# Shaping a nanobody against a Fusarium RanBP2-type domain

How does a binder cover exposed aromatic rings while also satisfying the charged groups beside them? That is the problem posed by this site on a RanBP2-type domain-containing protein from Fusarium, where phenylalanines lie among lysines and arginines on strands and loops. Burying a ring is generally favorable, whereas taking water from a charge is costly unless a polar partner replaces it.

The target sequence is: MPLMERTTTVRDDHTHWKCVRPERNGGFCNTTMNMWENQCRKCAAIREPRFAFAMTREGHKLGVLGSVDIDNVEMWHYELET

The starting nanobody (VHH) is: EVQLLESGGGLVQPGGSLRLSCAASGFTIIDYFMSWVRQAPGKGPEWVSGISFGDGATYYADSVKGRFTISRDNSKNTLYLQMNSLRAEDTAVYYCARVNMSGSLAYVMYRGQGTLVTVSS

Co-folded model of the target and the binder:
């Protein structure tokens, strides 16, 4: 497992997110949205912990959504370089 | 080498219960998103349940919520599916699956040989 940094501060290069919700057919959504869109355009789910990858515009994974509190503040877990 | 071995399937009447086990070797199950997937005769695969790496948050398909419980025993490196209030439509081969989420895509990387569950009166 990579080392992770937990923060509510969205990184400048974190411009997109990917929905990785399980699909009924045994596959995964794998659909990418801009960060200003909090709802997946394929499965219509609001992004949720474990199932939203933090992404660059170029499609590199930065991390994953770790938690969302009662005030809808998102805690992102970013992979640290080693 | 990675191996997943499912067991605990069998014939059960509607309303009955079964507990499936998946013994994992070659990796540590707490490091991965682990899932149960089932395939009924003549149908495509259907995702049933998952348990997240680390803290072990659990997830269920709507068709099994409230009836099935996924769990793991990390000391035995074993994944479980407790199936209660079984119905005929739960008849399927049940597979234990290791999901890869370390890259930019999520997908099933390994799957076991499966264990048959038959729910019939």
């Amino acid at each position: 497992m990579p080392l992770m940094e937990r923060t509510t501060t969205v990184r400048d290069d974190h411009t997109h997110w990917k929905c990785v919700r399980p699909e009924r057919n045994g596959g995964f959504c794998n659909t990418t949205m801009n960060m200003w869109e909090n709802q997946c355009r394929k499965c219509a789910a609001i992004r949720e912990p474990r199932f939203a990858f933090a992404m660059t515009r170029e499609g590199h994974k930065l991390g994953v959504l770790g938690s969302v509190d009662i005030d809808n503040v998102e805690m992102w877990h970013y992979e640290l370089e080693t | 080498e990675v191996q997943l071995l499912e067991s605990g399937g069998g014939l059960v009447q509607p309303g009955g219960s079964l507990r499936l086990s998946c013994a994992a070797s070659g990796f540590t199950i707490i490091d991965y998103f682990m899932s149960w997937v089932r395939q009924a005769p003549g149908k495509g695969p259907e995702w049933v349940s998952g348990i997240s790496f680390g803290d072990g948050a659990t997830y269920y398909a709507d068709s099994v919520k409230g009836r099935f419980t996924i769990s793991r025993d990390n000391s035995k490196n074993t994944l479980y599916l407790q199936m209660n209030s079984l119905r005929a439509e739960d008849t399927a081969v049940y597979y234990c699956a290791r999901v890869n989420m370390s890259g930019s895509l999520a997908y099933v990387m390994y799957r076991g040989q499966g264990t048959l569950v038959t729910v019939s009166s």

All structures and binding effects here are computed predictions, with no experimental measurement behind them. Residues are numbered sequentially along each chain, and CDR1 to CDR3 are the nanobody's binding loops. Each design is made from, and compared with, the best design so far.

## M101E + Y107K

In the binder's CDR3, Met101 rests against target Phe51 and Phe53 and makes a backbone hydrogen bond to Lys61, while Tyr107 grazes target Phe28. Making both charged brings a large predicted loss. No reliable binding pose emerges. A carboxylate among aromatic rings is a plausible cause, though the two mutations are not separated.

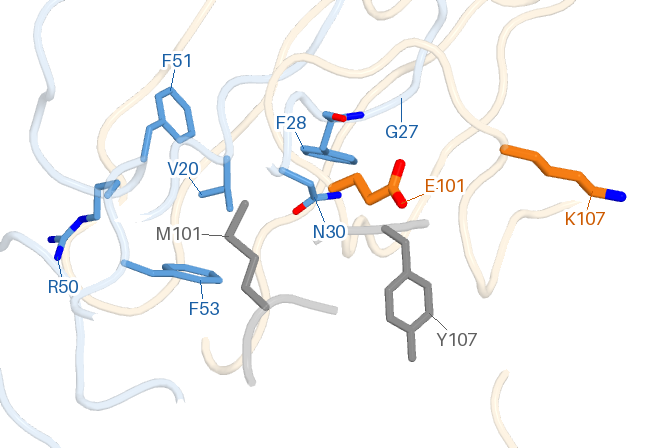
M101E + Y107K overlaid on the earlier pose near target Phe28, Phe51 and Phe53, with old side chains gray, new ones orange and target residues blue. Each close-up shows one of several predicted models, with close polar atoms joined by dashes; some don't hold up in repeat predictions, and the text doesn't count them.

## F53S

The binder's own Phe53, in CDR2, only brushes target Met1 and Arg50. With serine there, the design is predicted to bind much more weakly. Its placement becomes uncertain, which such faint original contacts do not explain.

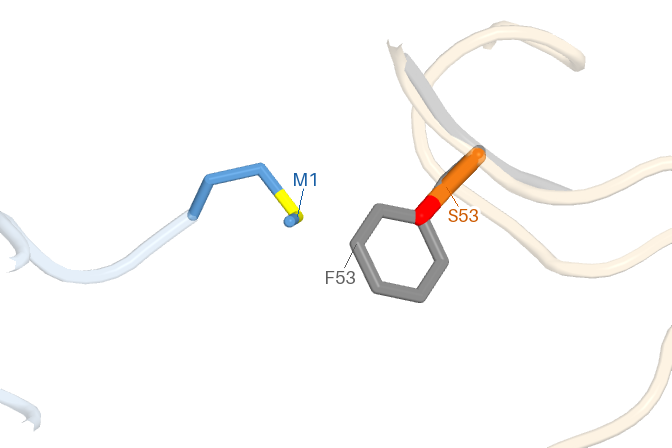
F53S overlaid on the earlier pose, with target Met1.

## Y107R

Binder Tyr107, at the edge of target Phe28, becomes arginine. The predicted effect is negative. Arginine keeps the glancing contact, and binder Leu105 now leans on target Lys18. The contacts offer no clear cause, although added positive charge may suit this basic site poorly.

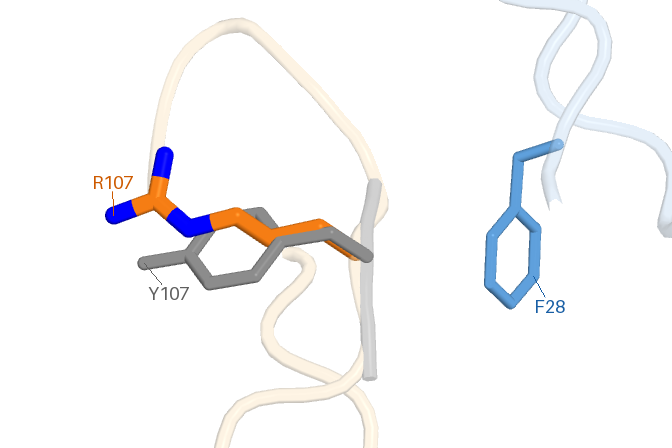
Y107R beside target Phe28.

## S102Y

Ser102 in CDR3 lightly touches target Lys61 and Glu79. Replacing it with tyrosine gives a design far inferior by the score. The complex cannot be modelled confidently; perhaps the loop has no room for a ring.

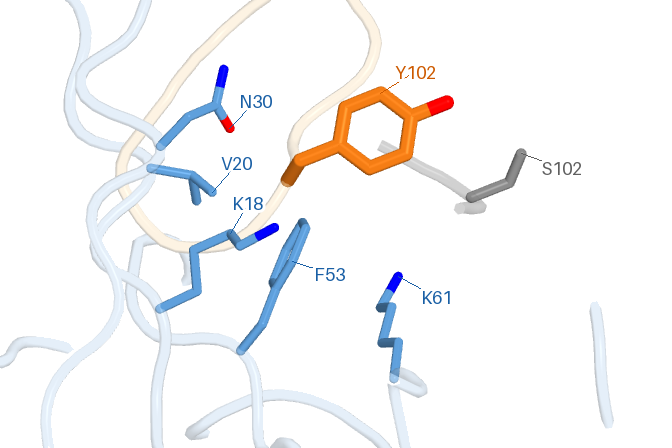
S102Y overlaid on the earlier pose, near target Lys18, Phe53 and Lys61.

## S102G

The same binder serine, near target Lys61 and Glu79, now loses its side chain. The predicted loss is large, and no dependable pose remains. Crowding cannot explain a loss with glycine, so serine may help shape CDR3, being compact without glycine's flexibility.

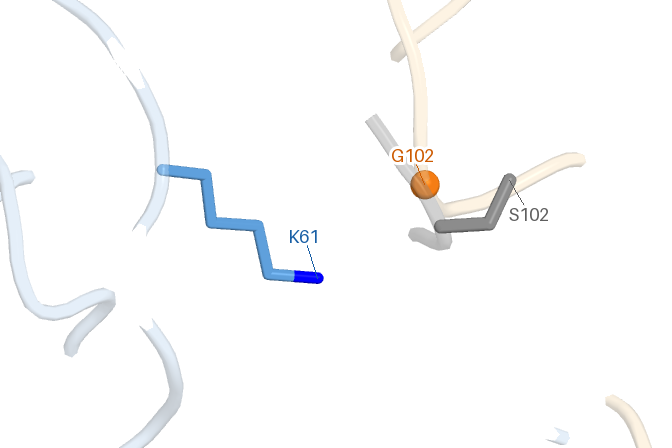
S102G overlaid on the earlier pose, with target Lys61.

## S52E + S102K

Ser52 in CDR2 lies against target Arg50 and hydrogen-bonds to it, while binder Ser102 skirts target Lys61 and Glu79. Introducing glutamate and lysine has a strongly negative predicted effect. Although each new charge has an opposite charge nearby, the pose is unresolved. Losing Ser102 could be reason enough.

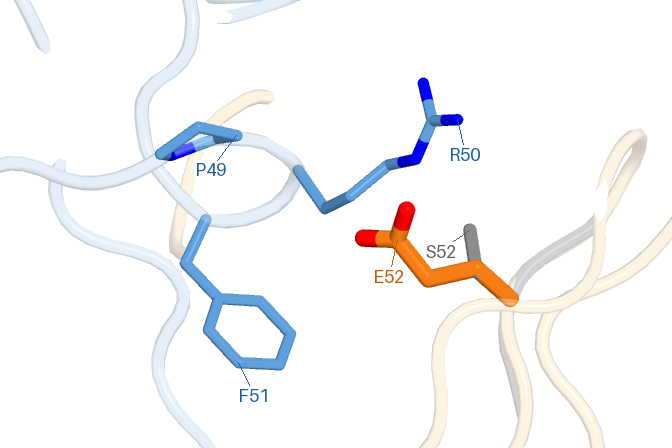
S52E overlaid on the earlier pose, near target Pro49, Arg50 and Phe51.

## D31L + Y107I

Asp31 in CDR1 has no steady target partner, and binder Tyr107 just reaches target Phe28. With aliphatic side chains at both, the nanobody is predicted to bind more weakly. Its position is uncertain, so contacts give no explanation, though the result fits a preference for tyrosine at 107.

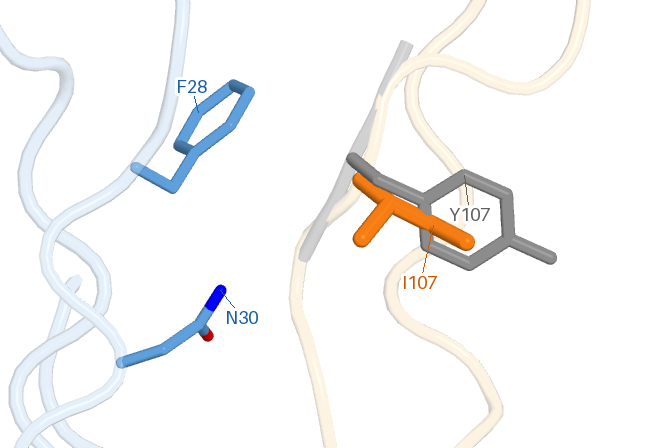
Y107I near target Phe28 and Asn30.

## D55G + Y59N

In CDR2, Asp55 forms a salt bridge with target Arg50, and Tyr59 lies against target Phe51. Changing them to glycine and asparagine gives a predicted loss. There is no trustworthy pose, but removing both a complementary charge and an aromatic surface probably loosens the hold on this target loop.

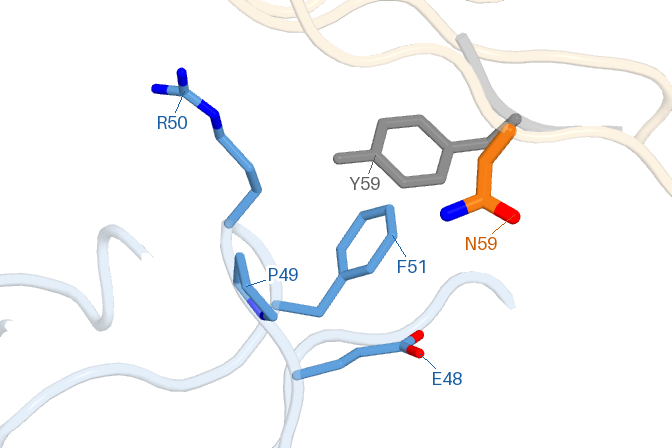
Y59N near target Pro49, Arg50 and Phe51.

## I29V + L105D

Ile29 in CDR1 makes no lasting target contact, while Leu105 in CDR3 sits against target Asn30. The design with valine and aspartate is predicted to bind more tightly, and replaces the start as the best design so far.

Asp105 keeps the Asn30 contact and adds a salt bridge to target Lys18, while Val29 still has no steady partner. The charge pair is the likelier explanation, though neither mutation is tested alone.

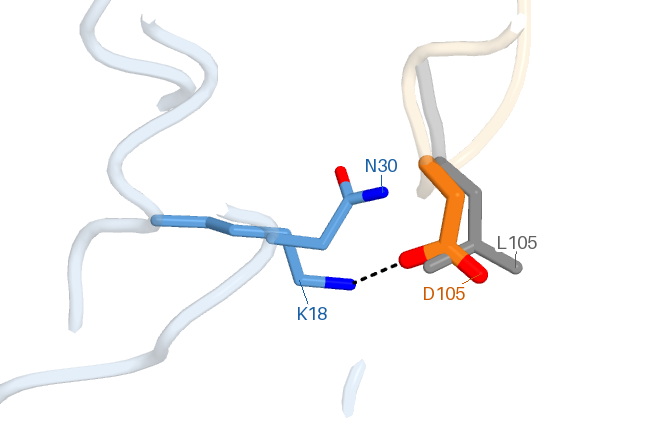
L105D with target Lys18 and Asn30.

## S104Y + A106Y

Binder Ser104 and Ala106 make backbone hydrogen bonds to target Lys18 and Asn30, respectively, and the alanine also nestles against target Val20 and Phe28. Two tyrosines here produce a large predicted loss. No convincing pose is found. Backbone bonds need a close approach, which bulky rings may obstruct.

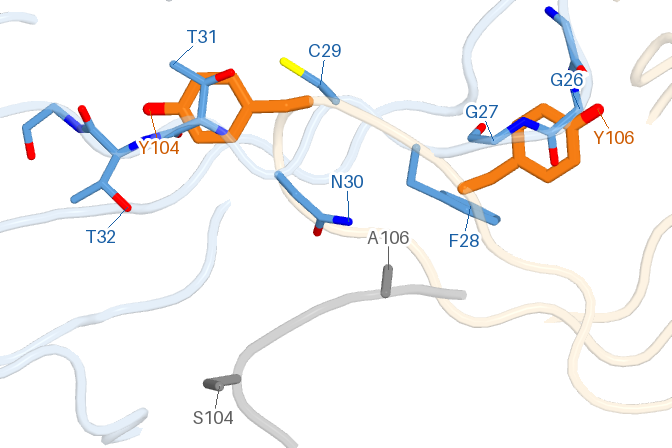
S104Y + A106Y overlaid on the earlier pose, near target Phe28, Cys29 and Asn30.

## F33W + F53S

Phe33 in CDR1 contacts target Phe51, and binder Phe53 at this stage rests on target Arg50. With tryptophan and serine in their places, the design is superior by the score, and both mutations carry forward.

Trp33 keeps the Phe51 contact, Ser53 has no steady partner, and binder Met101 loses its contact with Phe51. The broader indole may cover that ring better. However, F53S alone gives a large predicted loss in the starting design, so either tryptophan compensates or serine's effect depends on its surroundings.

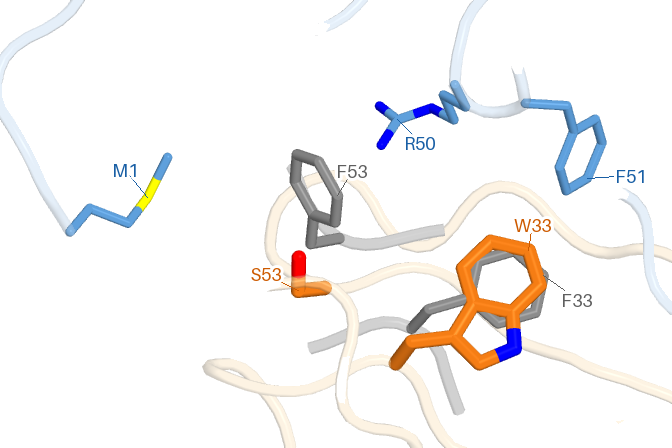
F33W + F53S with target Met1, Arg50 and Phe51.

## A57E + M101V

Ala57 in CDR2 grazes target Arg50. Binder Met101 now touches target Phe28 and Phe53, keeping its backbone bond to Lys61. Substituting glutamate and valine has a strongly negative predicted effect, leaving the pose in doubt. Short, branched valine may lack methionine's reach, although glutamate could also contribute.

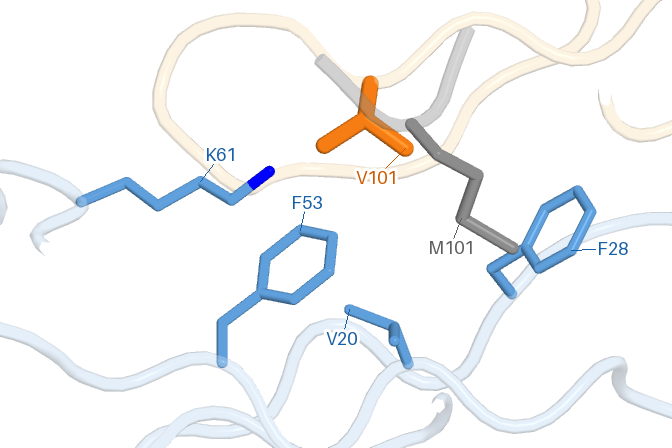
M101V overlaid on the earlier pose, near target Phe28, Phe53 and Lys61.

## M109D

Met109 in CDR3 has no consistent contact with the target. Aspartate here yields a predicted gain, making this the best design so far. Asp109 has no steady contact either, but binder Ala57 now settles against target Arg50. The effect may be indirect, through loop shape or an overall charge better suited to the basic site.

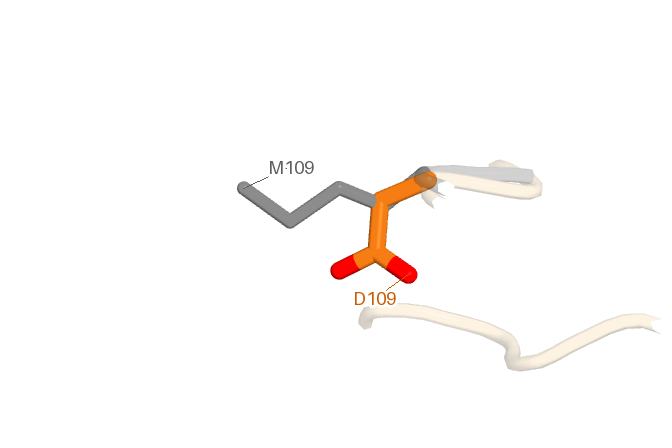
M109D, with no target residue close enough to be drawn.

## Y59G + S104L

Binder Tyr59 now lies against target Arg50 and Phe51 and hydrogen-bonds to the arginine; binder Ser104 has its backbone bond to target Lys18. With glycine and leucine, binding is predicted to be much weaker. Leu104 retains the bond and reaches target His60, but Gly59 keeps none of tyrosine's contacts, which is probably the main cost.

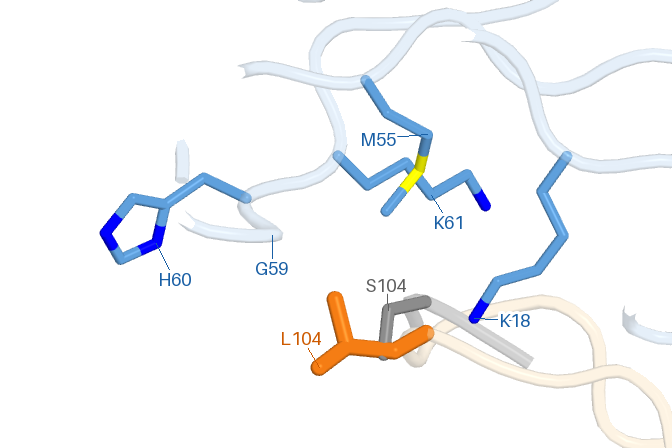
S104L near target Lys18, His60 and Lys61.

## A106H

Binder Ala106, tucked against target Val20 and Phe28 and backbone-bonded to Asn30, becomes histidine. The result is far inferior by the score and lacks a well-defined pose. This single mutation isolates position 106 and suggests that its nonpolar niche suits a methyl group better than a ring.

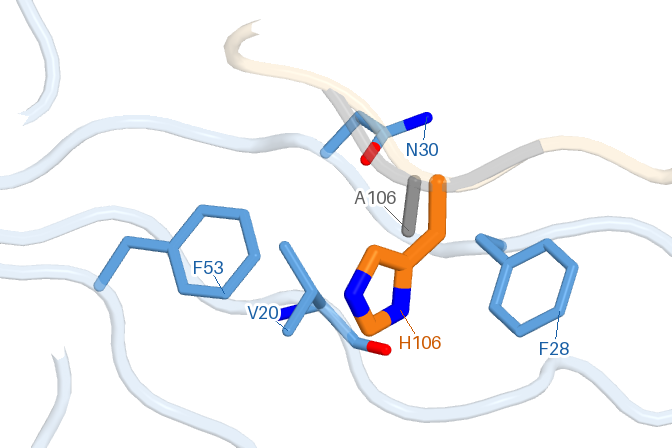
A106H among target Val20, Phe28, Asn30 and Phe53.

## S104D + A106F

Binder Ser104 and Ala106, backbone-bonded to target Lys18 and Asn30, become aspartate and phenylalanine. A large predicted loss follows, with no reliable placement. Phenylalanine is nonpolar, so size may be the difficulty at 106, though aspartate's share is unknown.

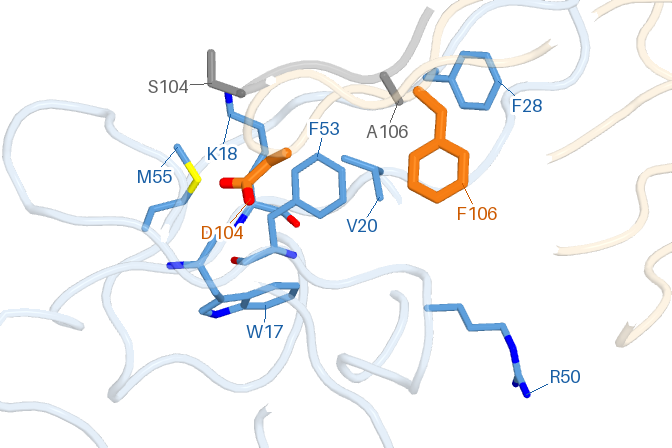
S104D + A106F overlaid on the earlier pose, near target Lys18, Val20 and Phe28.

## Y59V + V99L

Binder Tyr59 engages target Arg50 and Phe51, while Val99 in CDR3 meets target Phe28. The predicted effect of valine at 59 and leucine at 99 is negative. Both phenylalanine contacts survive, but position 59 loses its packing and hydrogen bond with Arg50. Binder Trp33 now touches that arginine, apparently without making up the difference.

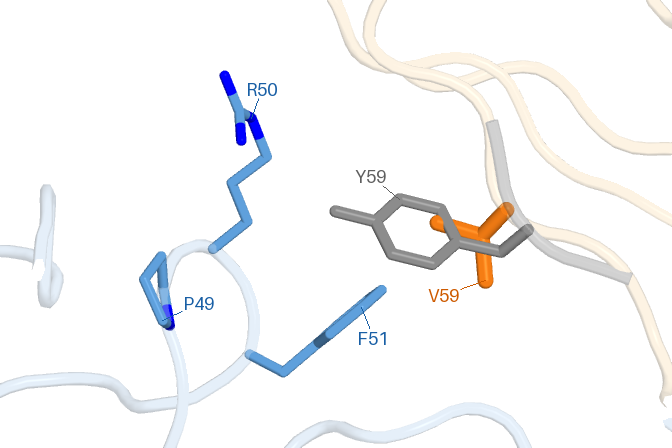
Y59V beside target Pro49, Arg50 and Phe51.

## M101L + A106F

Binder Met101 contacts target Phe53 and makes a backbone bond to Lys61; binder Ala106 meets target Val20, Phe28 and Asn30. With leucine and phenylalanine, the design is predicted to bind far more weakly.

Phe106 keeps alanine's contacts and also reaches target Phe53. Leu101 loses both that ring and the backbone bond, merely resting against Lys61. The bulky residue may displace its neighbor, although leucine itself could be responsible.

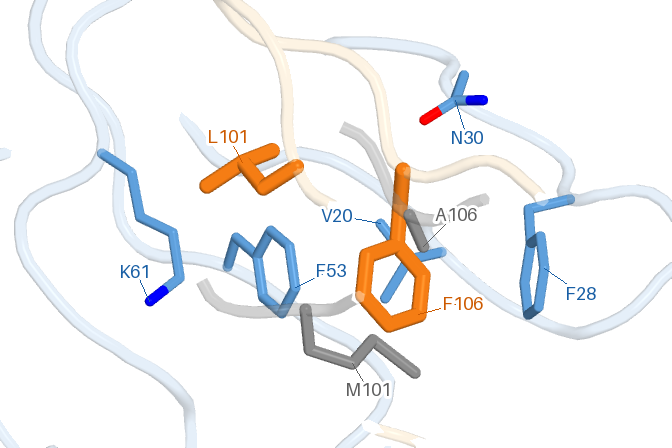
M101L + A106F with target Val20, Phe28, Phe53 and Lys61.

## What this target wants from a binder

The best design overall carries I29V + F33W + F53S + L105D + M109D. It has a confidently modelled interface and is predicted to bind much more tightly than the start.

Its sequence is: EVQLLESGGGLVQPGGSLRLSCAASGFTVIDYWMSWVRQAPGKGPEWVSGISSGDGATYYADSVKGRFTISRDNSKNTLYLQMNSLRAEDTAVYYCARVNMSGSDAYVDYRGQGTLVTVSS

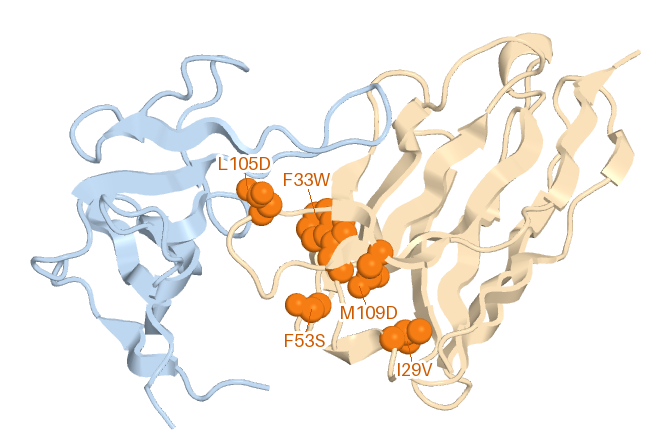
The final complex, with the target pale blue, the binder pale orange and side chains that differ from the start as orange spheres.

The predictions favor nonpolar cover for the target's rings and acidic partners for its basic residues. Binder Trp33 and Tyr59 cover target Phe51, while Asp55, Ala57 and Tyr59 surround target Arg50 with a salt bridge, packing and a hydrogen bond. Framework Trp47, never varied here, rests on target Pro22 and bonds backbone to backbone with Arg24.

In CDR3, the favored arrangement places Val99 against target Phe28, flexible Met101 against target Phe53, Asp105 beside target Lys18, and small Ala106 against target Val20 and Phe28. Binder positions 101, 104 and 106 also make backbone hydrogen bonds. Ser102, Tyr107 and Asp109 are preferred despite little or no direct contact.

The predictions disfavor rings at 106, replacing Ser102 and putting a positive charge at 107. They also disfavor shrinking Tyr59, replacing Met101 and removing Asp55, although that evidence comes only from paired mutations.